# Side-chain replacements in a minibinder against a bacterial DNA repair protein

The target was a bacterial DNA repair protein.

Target sequence: MTQVLSYKNYSAIFHFDAEDHIFVGHLAGITDIVSFHGESRVELIQAFEDAVDGYIELSEKHGVKPQKPYSGR

Starting binder sequence: SLRYMRIMAEEFLEAIAKGHIVLIEPRDEDEERLKAFAEVLVSKKEKAREMLATPEAVQRLKDRLRRAAEKGEEEFLRALEEIAAEV

Backbone model:
């Protein structure tokens, strides 16, 4: 089952991994790989927001524009 | 988990070979070691892309990680650190 979260115009796709008993997610609609996970929905949301913030900071540190989740529009 | 980390590490190699950024939000000490691996690949992106310039080079590193993972989590994490040191 795929669910979507939104933060700073980024979206997440995530699912529950029954083998590891964790929610696993990544940023949707971009080619960079940004992964996060959490044991609860609350923890997953916090990890998602932290990952978005970290992605923006990392992209800018390396002199690249962070990709936008809607095909760069 | 070892399965999650192995999958992510392989995806990081593929993405770096294509010039993309890779990032994980770590939740434990083992994943901090995976994050450190990703940080080396991103910080030394030009050298990492040279190391990963061919599909065969990418596959060699992925196979190395798979073999390490079959031996256990510590061996896998050590393999990540060895690869990072080679960049």
């Amino acid at each position: 089952m795929t669910q979507v979260l939104s933060y700073k115009n980024y979206s997440a796709i995530f699912h529950f991994d029954a083998e590891d008993h964790i929610f696993v997610g990544h940023l949707a609609g971009i080619t960079d790989i940004v992964s996060f996970h959490g044991e609860s929905r609350v923890e997953l949301i916090q990890a998602f927001e932290d990952a978005v913030d970290g992605y923006i900071e990392l992209s800018e540190k390396h002199g690249v524009k962070p990709q936008k989740p809607y095909s760069g529009r | 988990s070892l399965r999650y980390m192995r999958i992510m590490a392989e995806e990081f190699l593929e993405a770096i070979a294509k010039g993309h950024i890779v990032l994980i939000e770590p939740r434990d000490e083992d994943e901090e070691r995976l994050k450190a691996f990703a940080e080396v690949l991103v910080s030394k992106k030009e050298k990492a892309r040279e190391m990963l310039a061919t599909p065969e080079a990418v596959q060699r590193l992925k196979d190395r990680l798979r073999r390490a993972a079959e031996k256990g989590e510590e061996e896998f994490l050590r393999a990540l650190e060895e690869i990072a040191a080679e960049v």

All structures and binding outcomes described here were predicted computationally rather than measured.

## I21L and S43E

Binder loop residue Ile21 made backbone hydrogen bonds to target Asp32 and Ile33 and rested against Asp32, Leu58 and Ser59, while Ser43, in helix 2, grazed target His62. Together, I21L and S43E were predicted to stabilize the complex, and this mutant became the baseline for comparison. Both positions kept their partners, so the contacts neither explained the gain nor singled out either replacement.

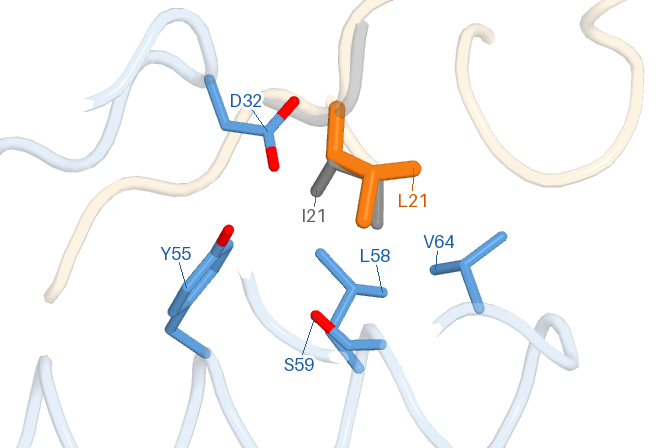
I21L near target Asp32, Leu58 and Ser59, with the old side chain gray, the new one orange and target residues blue. Each close-up shows one of several predicted models, with close polar atoms joined by dashes; some don't hold up in repeat predictions, and the text doesn't count them.

## R3Y

Arg3, in binder helix 1, formed salt bridges with target Asp17, Glu19 and Asp20. The binder with R3Y was predicted to roughly match the baseline, which was retained. Tyr3 had no steady partner, although binder Ala15 now touched target Ile33. The salt bridges apparently added little, as is common where water competes for charged groups.

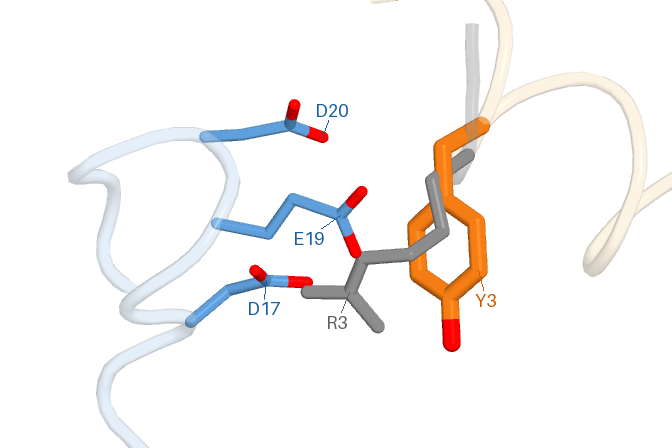
R3Y beside target Asp17, Glu19 and Asp20.

## F12V

Phe12, also in binder helix 1, lay against target Ile33. F12V was computed to be affinity-reducing and was dropped. Val12 no longer reached the target, and although binder Val22 now touched Ile33, it probably could not replace the nonpolar cover supplied by the ring.

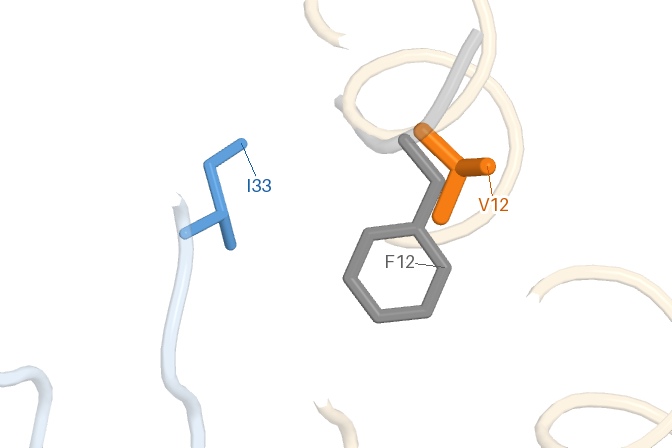
F12V beside target Ile33.

## M8H and I24Q

Met8, in binder helix 1, contacted target His26 and Ser35, and Ile24, in the binder's strand, brushed Ser35. The predicted verdict on M8H with I24Q was greatly reduced binding, and the pair was discarded. The mutant could not be placed reliably on the target. Making two nonpolar positions polar may have disturbed packing around the strand, but the effects could not be separated.

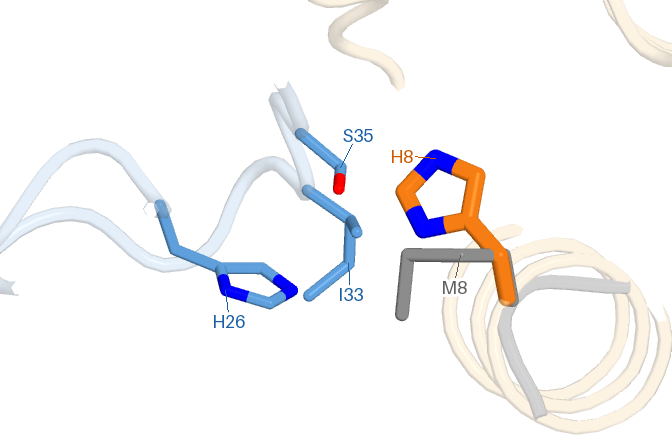
M8H, overlaid on the earlier design's pose, with target His26, Ile33 and Ser35.

## I24P

Binder Ile24 touched target Ser35 only lightly, but lay between Leu23 and Glu25, whose backbones paired with target Ile33 and Ser35. I24P rendered the modelled binder far less sticky toward the target and was rejected. No dependable bound arrangement emerged. Proline lacks an amide hydrogen and restricts the backbone, so it probably distorted the pairing strand.

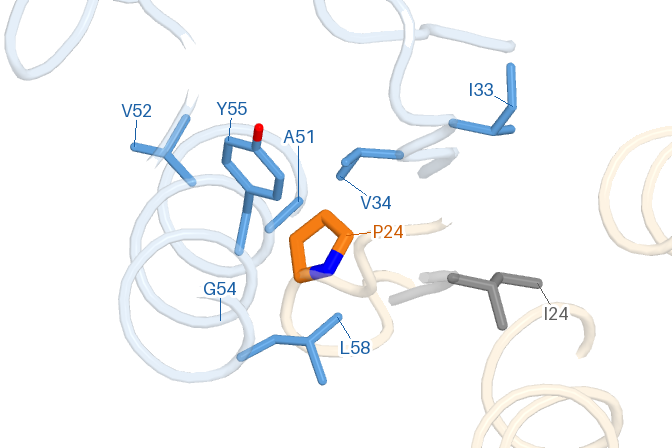
I24P, overlaid on the earlier design's pose, with target Ile33, Val34, Tyr55 and Leu58.

## L23Y

The side chain of binder strand residue Leu23 met target Val34 and the helical residues Gly54, Tyr55 and Leu58. With L23Y, binding was expected to increase, and the mutant became the baseline. Tyr23 preserved the backbone pairing and exchanged target Tyr55 for Ala51, while binder Leu21 lost target Leu58. The small alanine and glycine probably left room for a ring to lie along the target helix.

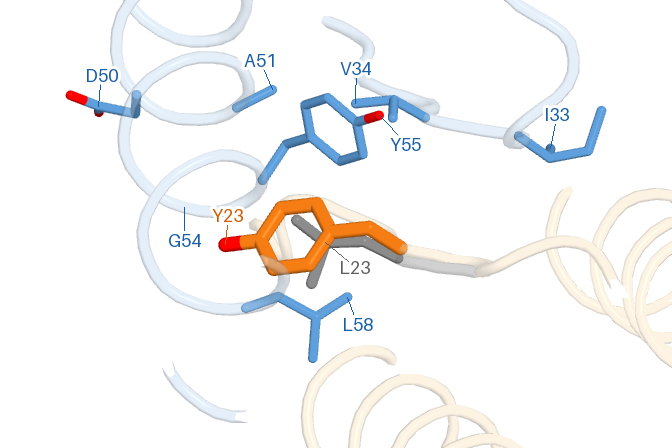
L23Y among target Val34, Ala51, Gly54, Tyr55 and Leu58.

## K45R

Lys45, in binder helix 3, had no persistent contact with the target. K45R was predicted to stabilize the complex and was carried forward. Arg45 skimmed target His62 and Val64, and binder Leu21 gained contact with Val64. The broader guanidinium group may have helped close this edge of the interface, although such light contacts were only a partial explanation.

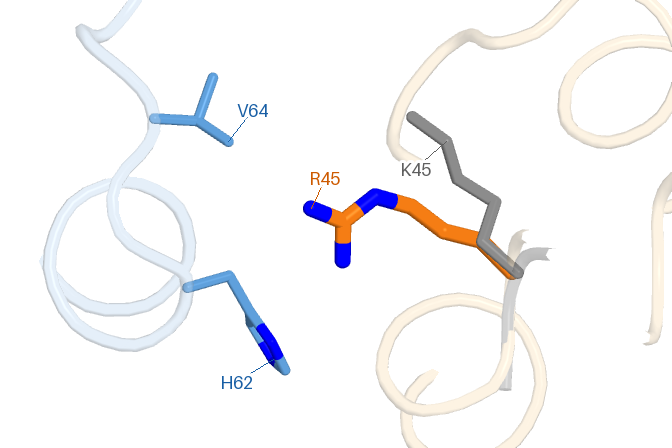
K45R near target His62 and Val64.

## V42F

Val42, in binder helix 2, sat against target Leu58 and His62. The binder with V42F was predicted to underperform the baseline and was set aside. Phe42 kept His62 but lost Leu58, suggesting that the ring could not settle into the space that valine occupied.

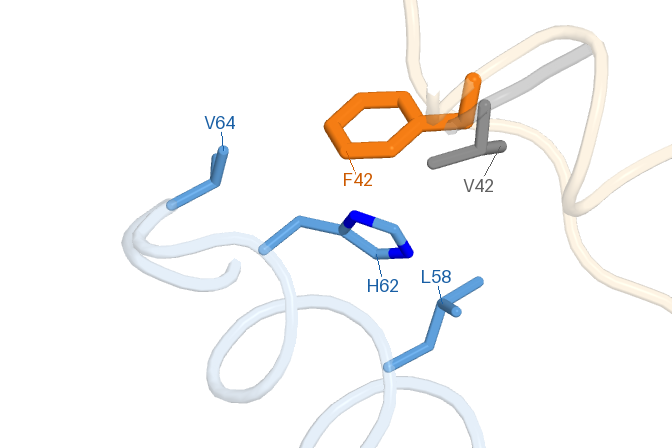
V42F with target Leu58, His62 and Val64.

## R3H

Binder Arg3 still paired with the acidic target residues Asp17, Glu19 and Asp20. R3H was computed to be essentially affinity-neutral, and arginine stayed. His3 hydrogen-bonded to Glu19 and Asp20 without forming salt bridges, again suggesting that a positive charge was dispensable.

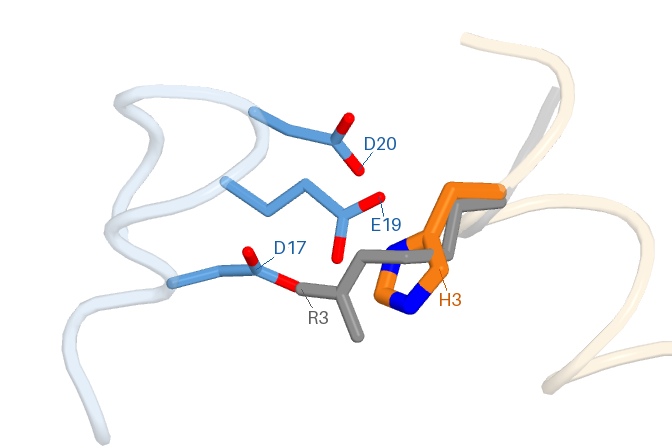
R3H facing target Asp17, Glu19 and Asp20.

## E43S

Binder Glu43 now leaned on target His62, and E43S restored the starting residue. The predicted verdict was largely unchanged binding, so the baseline stood. Ser43 made only marginal contact with His62. This pointed to I21L as the likelier source of the earlier joint gain, although the binder had since changed elsewhere.

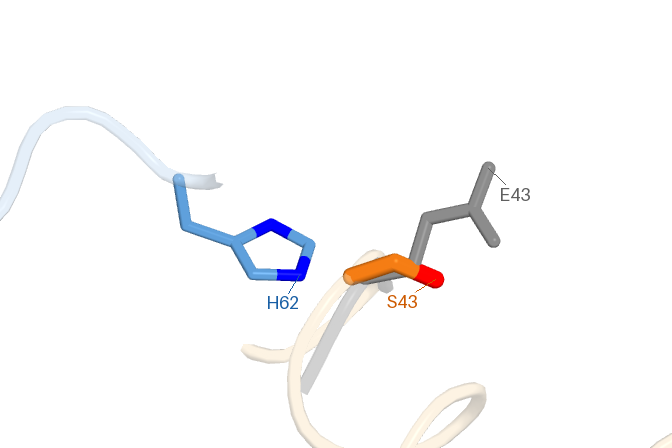
Binder replacement E43S beside target His62.

## R3K

R3K preserved the charge with which binder Arg3 engaged target Asp17, Glu19 and Asp20. It left the modelled binder about as sticky as before and was not adopted. Lys3 bridged to Asp17 and Glu19 but not Asp20, a loss that apparently mattered little.

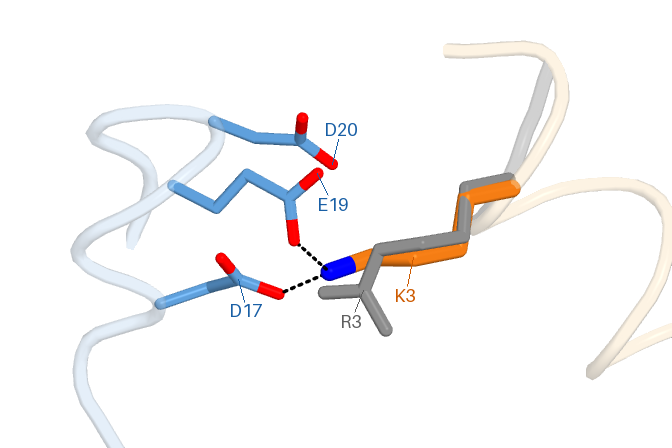
R3K with target Asp17, Glu19 and Asp20.

## L21V

In the binder loop, Leu21 contacted target Asp32, Ser59 and Val64. With L21V, binding was expected to stay about level, and leucine was retained. Val21 kept the backbone hydrogen bonds and traded target Ser59 for Tyr55, while binder Glu39 gained a salt bridge to target Lys61. A smaller aliphatic residue seemed adequate, perhaps helped by these adjustments.

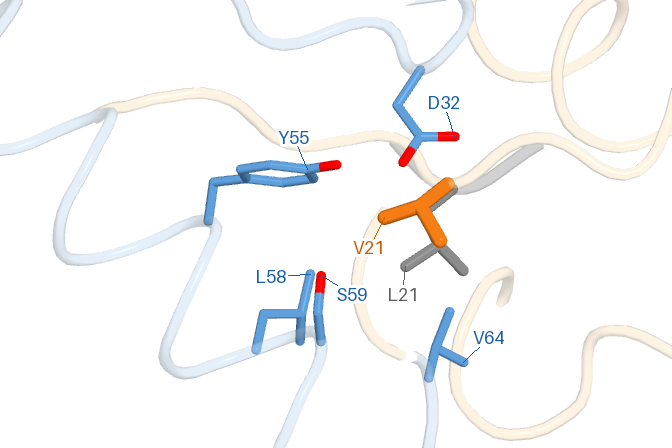
L21V among target Asp32, Tyr55, Ser59 and Val64.

## V22F

Binder strand residue Val22 made glancing contacts with target Ile33 and Leu58. V22F was predicted to destabilize the complex and was dropped. Phe22 settled against target Ile33, but binder Phe12 lost that contact and binder Val42 lost target Leu58. The added bulk probably displaced more useful packing than it supplied.

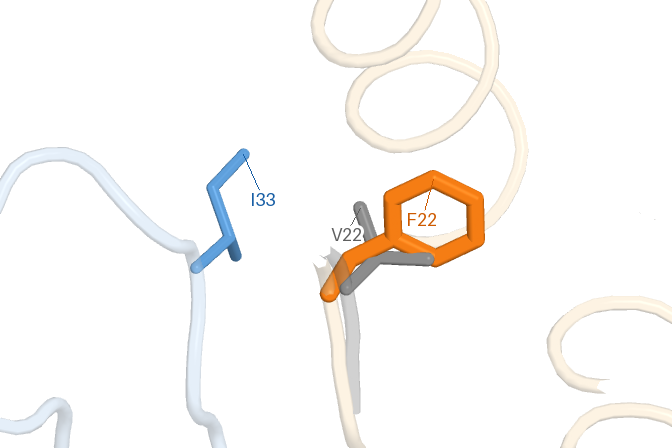
V22F beside target Ile33.

## L21R

L21R introduced a charge where binder Leu21 touched target Asp32, Ser59 and Val64. The mutant was predicted to bind less well than the baseline and was rejected. Arg21 nevertheless formed a salt bridge with target Asp32 and hydrogen bonds with Tyr55 and Ser59. These may not have repaid the cost of accommodating and dehydrating a large charged group.

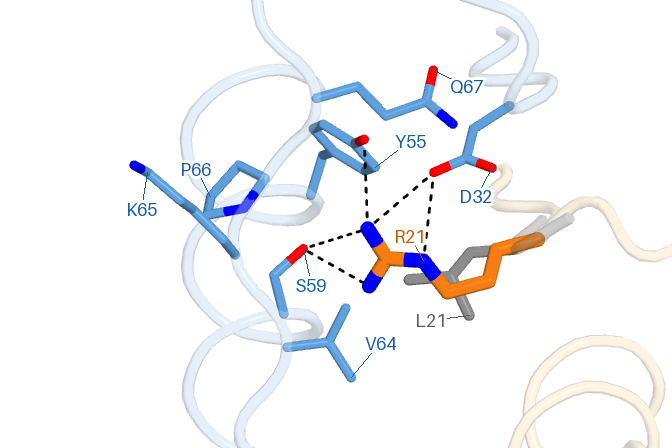
L21R among target Asp32, Tyr55, Ser59 and Val64.

## E43D

E43D shortened binder Glu43, which rested on target His62. The replacement was computed to be roughly affinity-neutral and was not kept. Asp43 added a hydrogen bond to His62, but the similar outcomes with serine, aspartate and glutamate implied that this contact carried little weight.

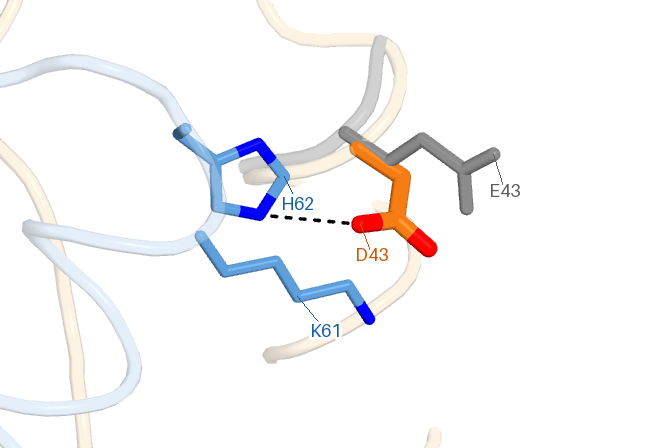
Binder replacement E43D near target Lys61 and His62.

## L21H and E31L

Binder Leu21 adjoined target Asp32, Ser59 and Val64, while Glu31, in binder helix 2, hydrogen-bonded to target His37. The predicted verdict on L21H with E31L was reduced binding, and neither was retained. His21 lost Ser59, and Leu31 touched His37 without the hydrogen bond. Binder Val42 also parted from target Leu58. Either replacement could have been responsible.

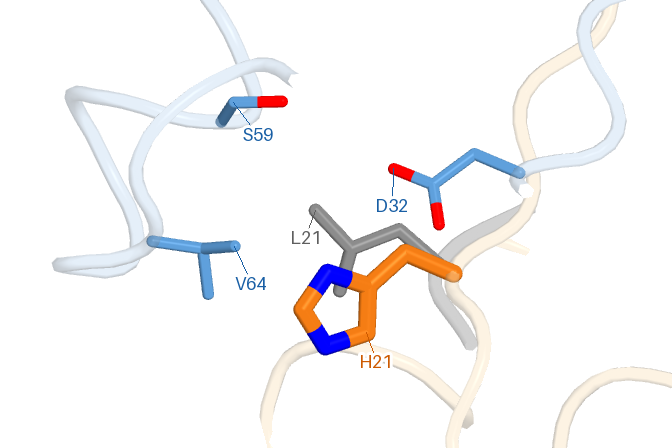
L21H with target Asp32, Ser59 and Val64.

## L21Y

L21Y placed a ring where binder Leu21 met target Asp32, Ser59 and Val64. It made the modelled binder less sticky toward the target, and the baseline was kept. Tyr21 left Ser59 and reached target Leu58 and His62, while binder Val42 lost Leu58. The ring probably intruded on the valine's site, consistent with a size limit at position 21.

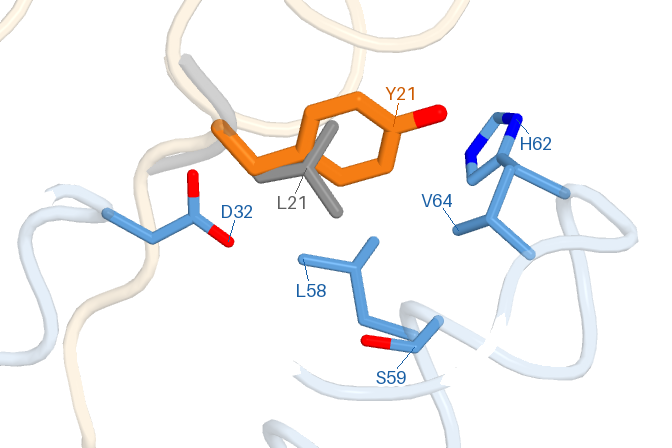
L21Y among target Asp32, Leu58, His62 and Val64.

## R27E

Binder loop residue Arg27 hydrogen-bonded to the backbone of target His37, touched Gly38 and formed a salt bridge with target Glu43. With R27E, binding was expected to remain near the baseline, which was left in place. Glu27 retained only packing against His37. Tolerance of the charge reversal suggested a solvent-exposed site of little importance.

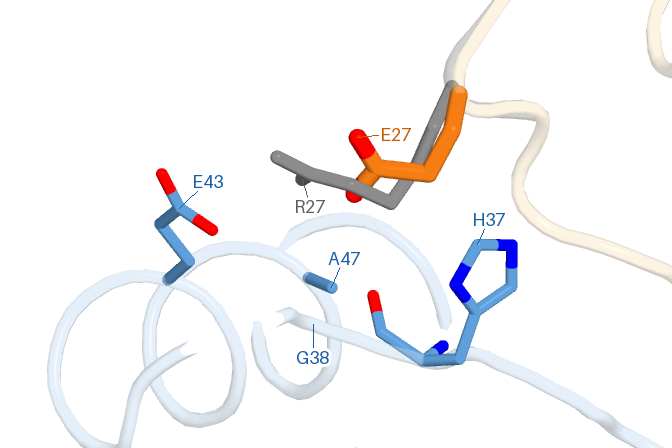
R27E near target His37, Gly38 and Glu43.

## V42A

V42A trimmed the binder valine that contacted target Leu58 and His62. It was predicted to destabilize the complex and was discarded. Ala42 kept only His62, although binder Arg45 gained a hydrogen bond to that residue's backbone. Alanine and phenylalanine both lost Leu58, suggesting that valine's intermediate size suited the site.

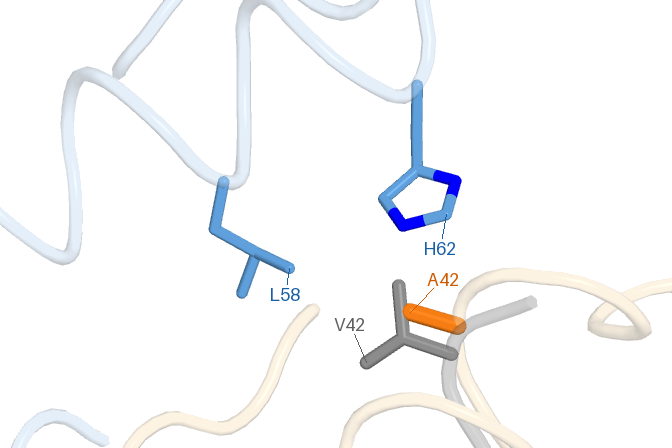
V42A with target Leu58 and His62.

## The design with I21L, L23Y, S43E and K45R

The best design carried these four replacements. It had a confidently modelled interface and was predicted to bind far better than the starting binder.

Final sequence: SLRYMRIMAEEFLEAIAKGHLVYIEPRDEDEERLKAFAEVLVEKREKAREMLATPEAVQRLKDRLRRAAEKGEEEFLRALEEIAAEV

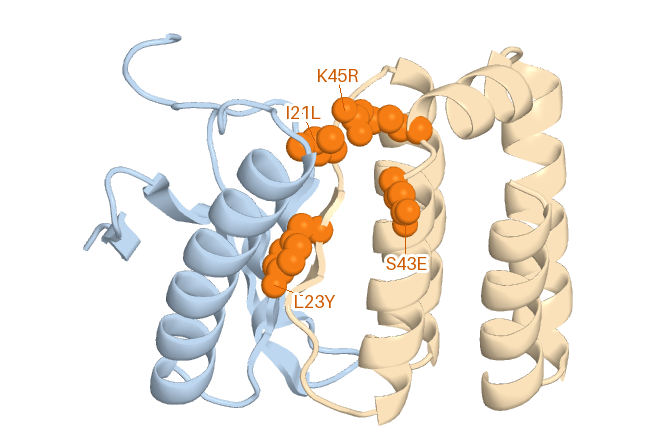
The whole final complex, with the target pale blue, the binder pale orange and side chains that differ from the start as orange spheres.

## What the predictions favored

The predictions favored a binder whose backbone at positions 21, 23 and 25 paired with the target strand at Ile33 and Ser35, surrounded by well-fitted nonpolar packing. The preferred binder side chains were tyrosine at 23, over target Ala51 and Gly54; phenylalanine at 12, on target Ile33; valine at 42, against target Leu58 and His62; and leucine or valine at 21. Arginine was preferred to lysine at 45.

Binder positions 3, 27 and 43 tolerated every replacement tried against the baselines that followed the first mutant, even when salt bridges disappeared. The predictions disfavored bulky residues at 21, 22 and 42 and smaller ones at 12 and 42. The largest predicted losses came from proline at 24 and from polar residues introduced together at 8 and 24.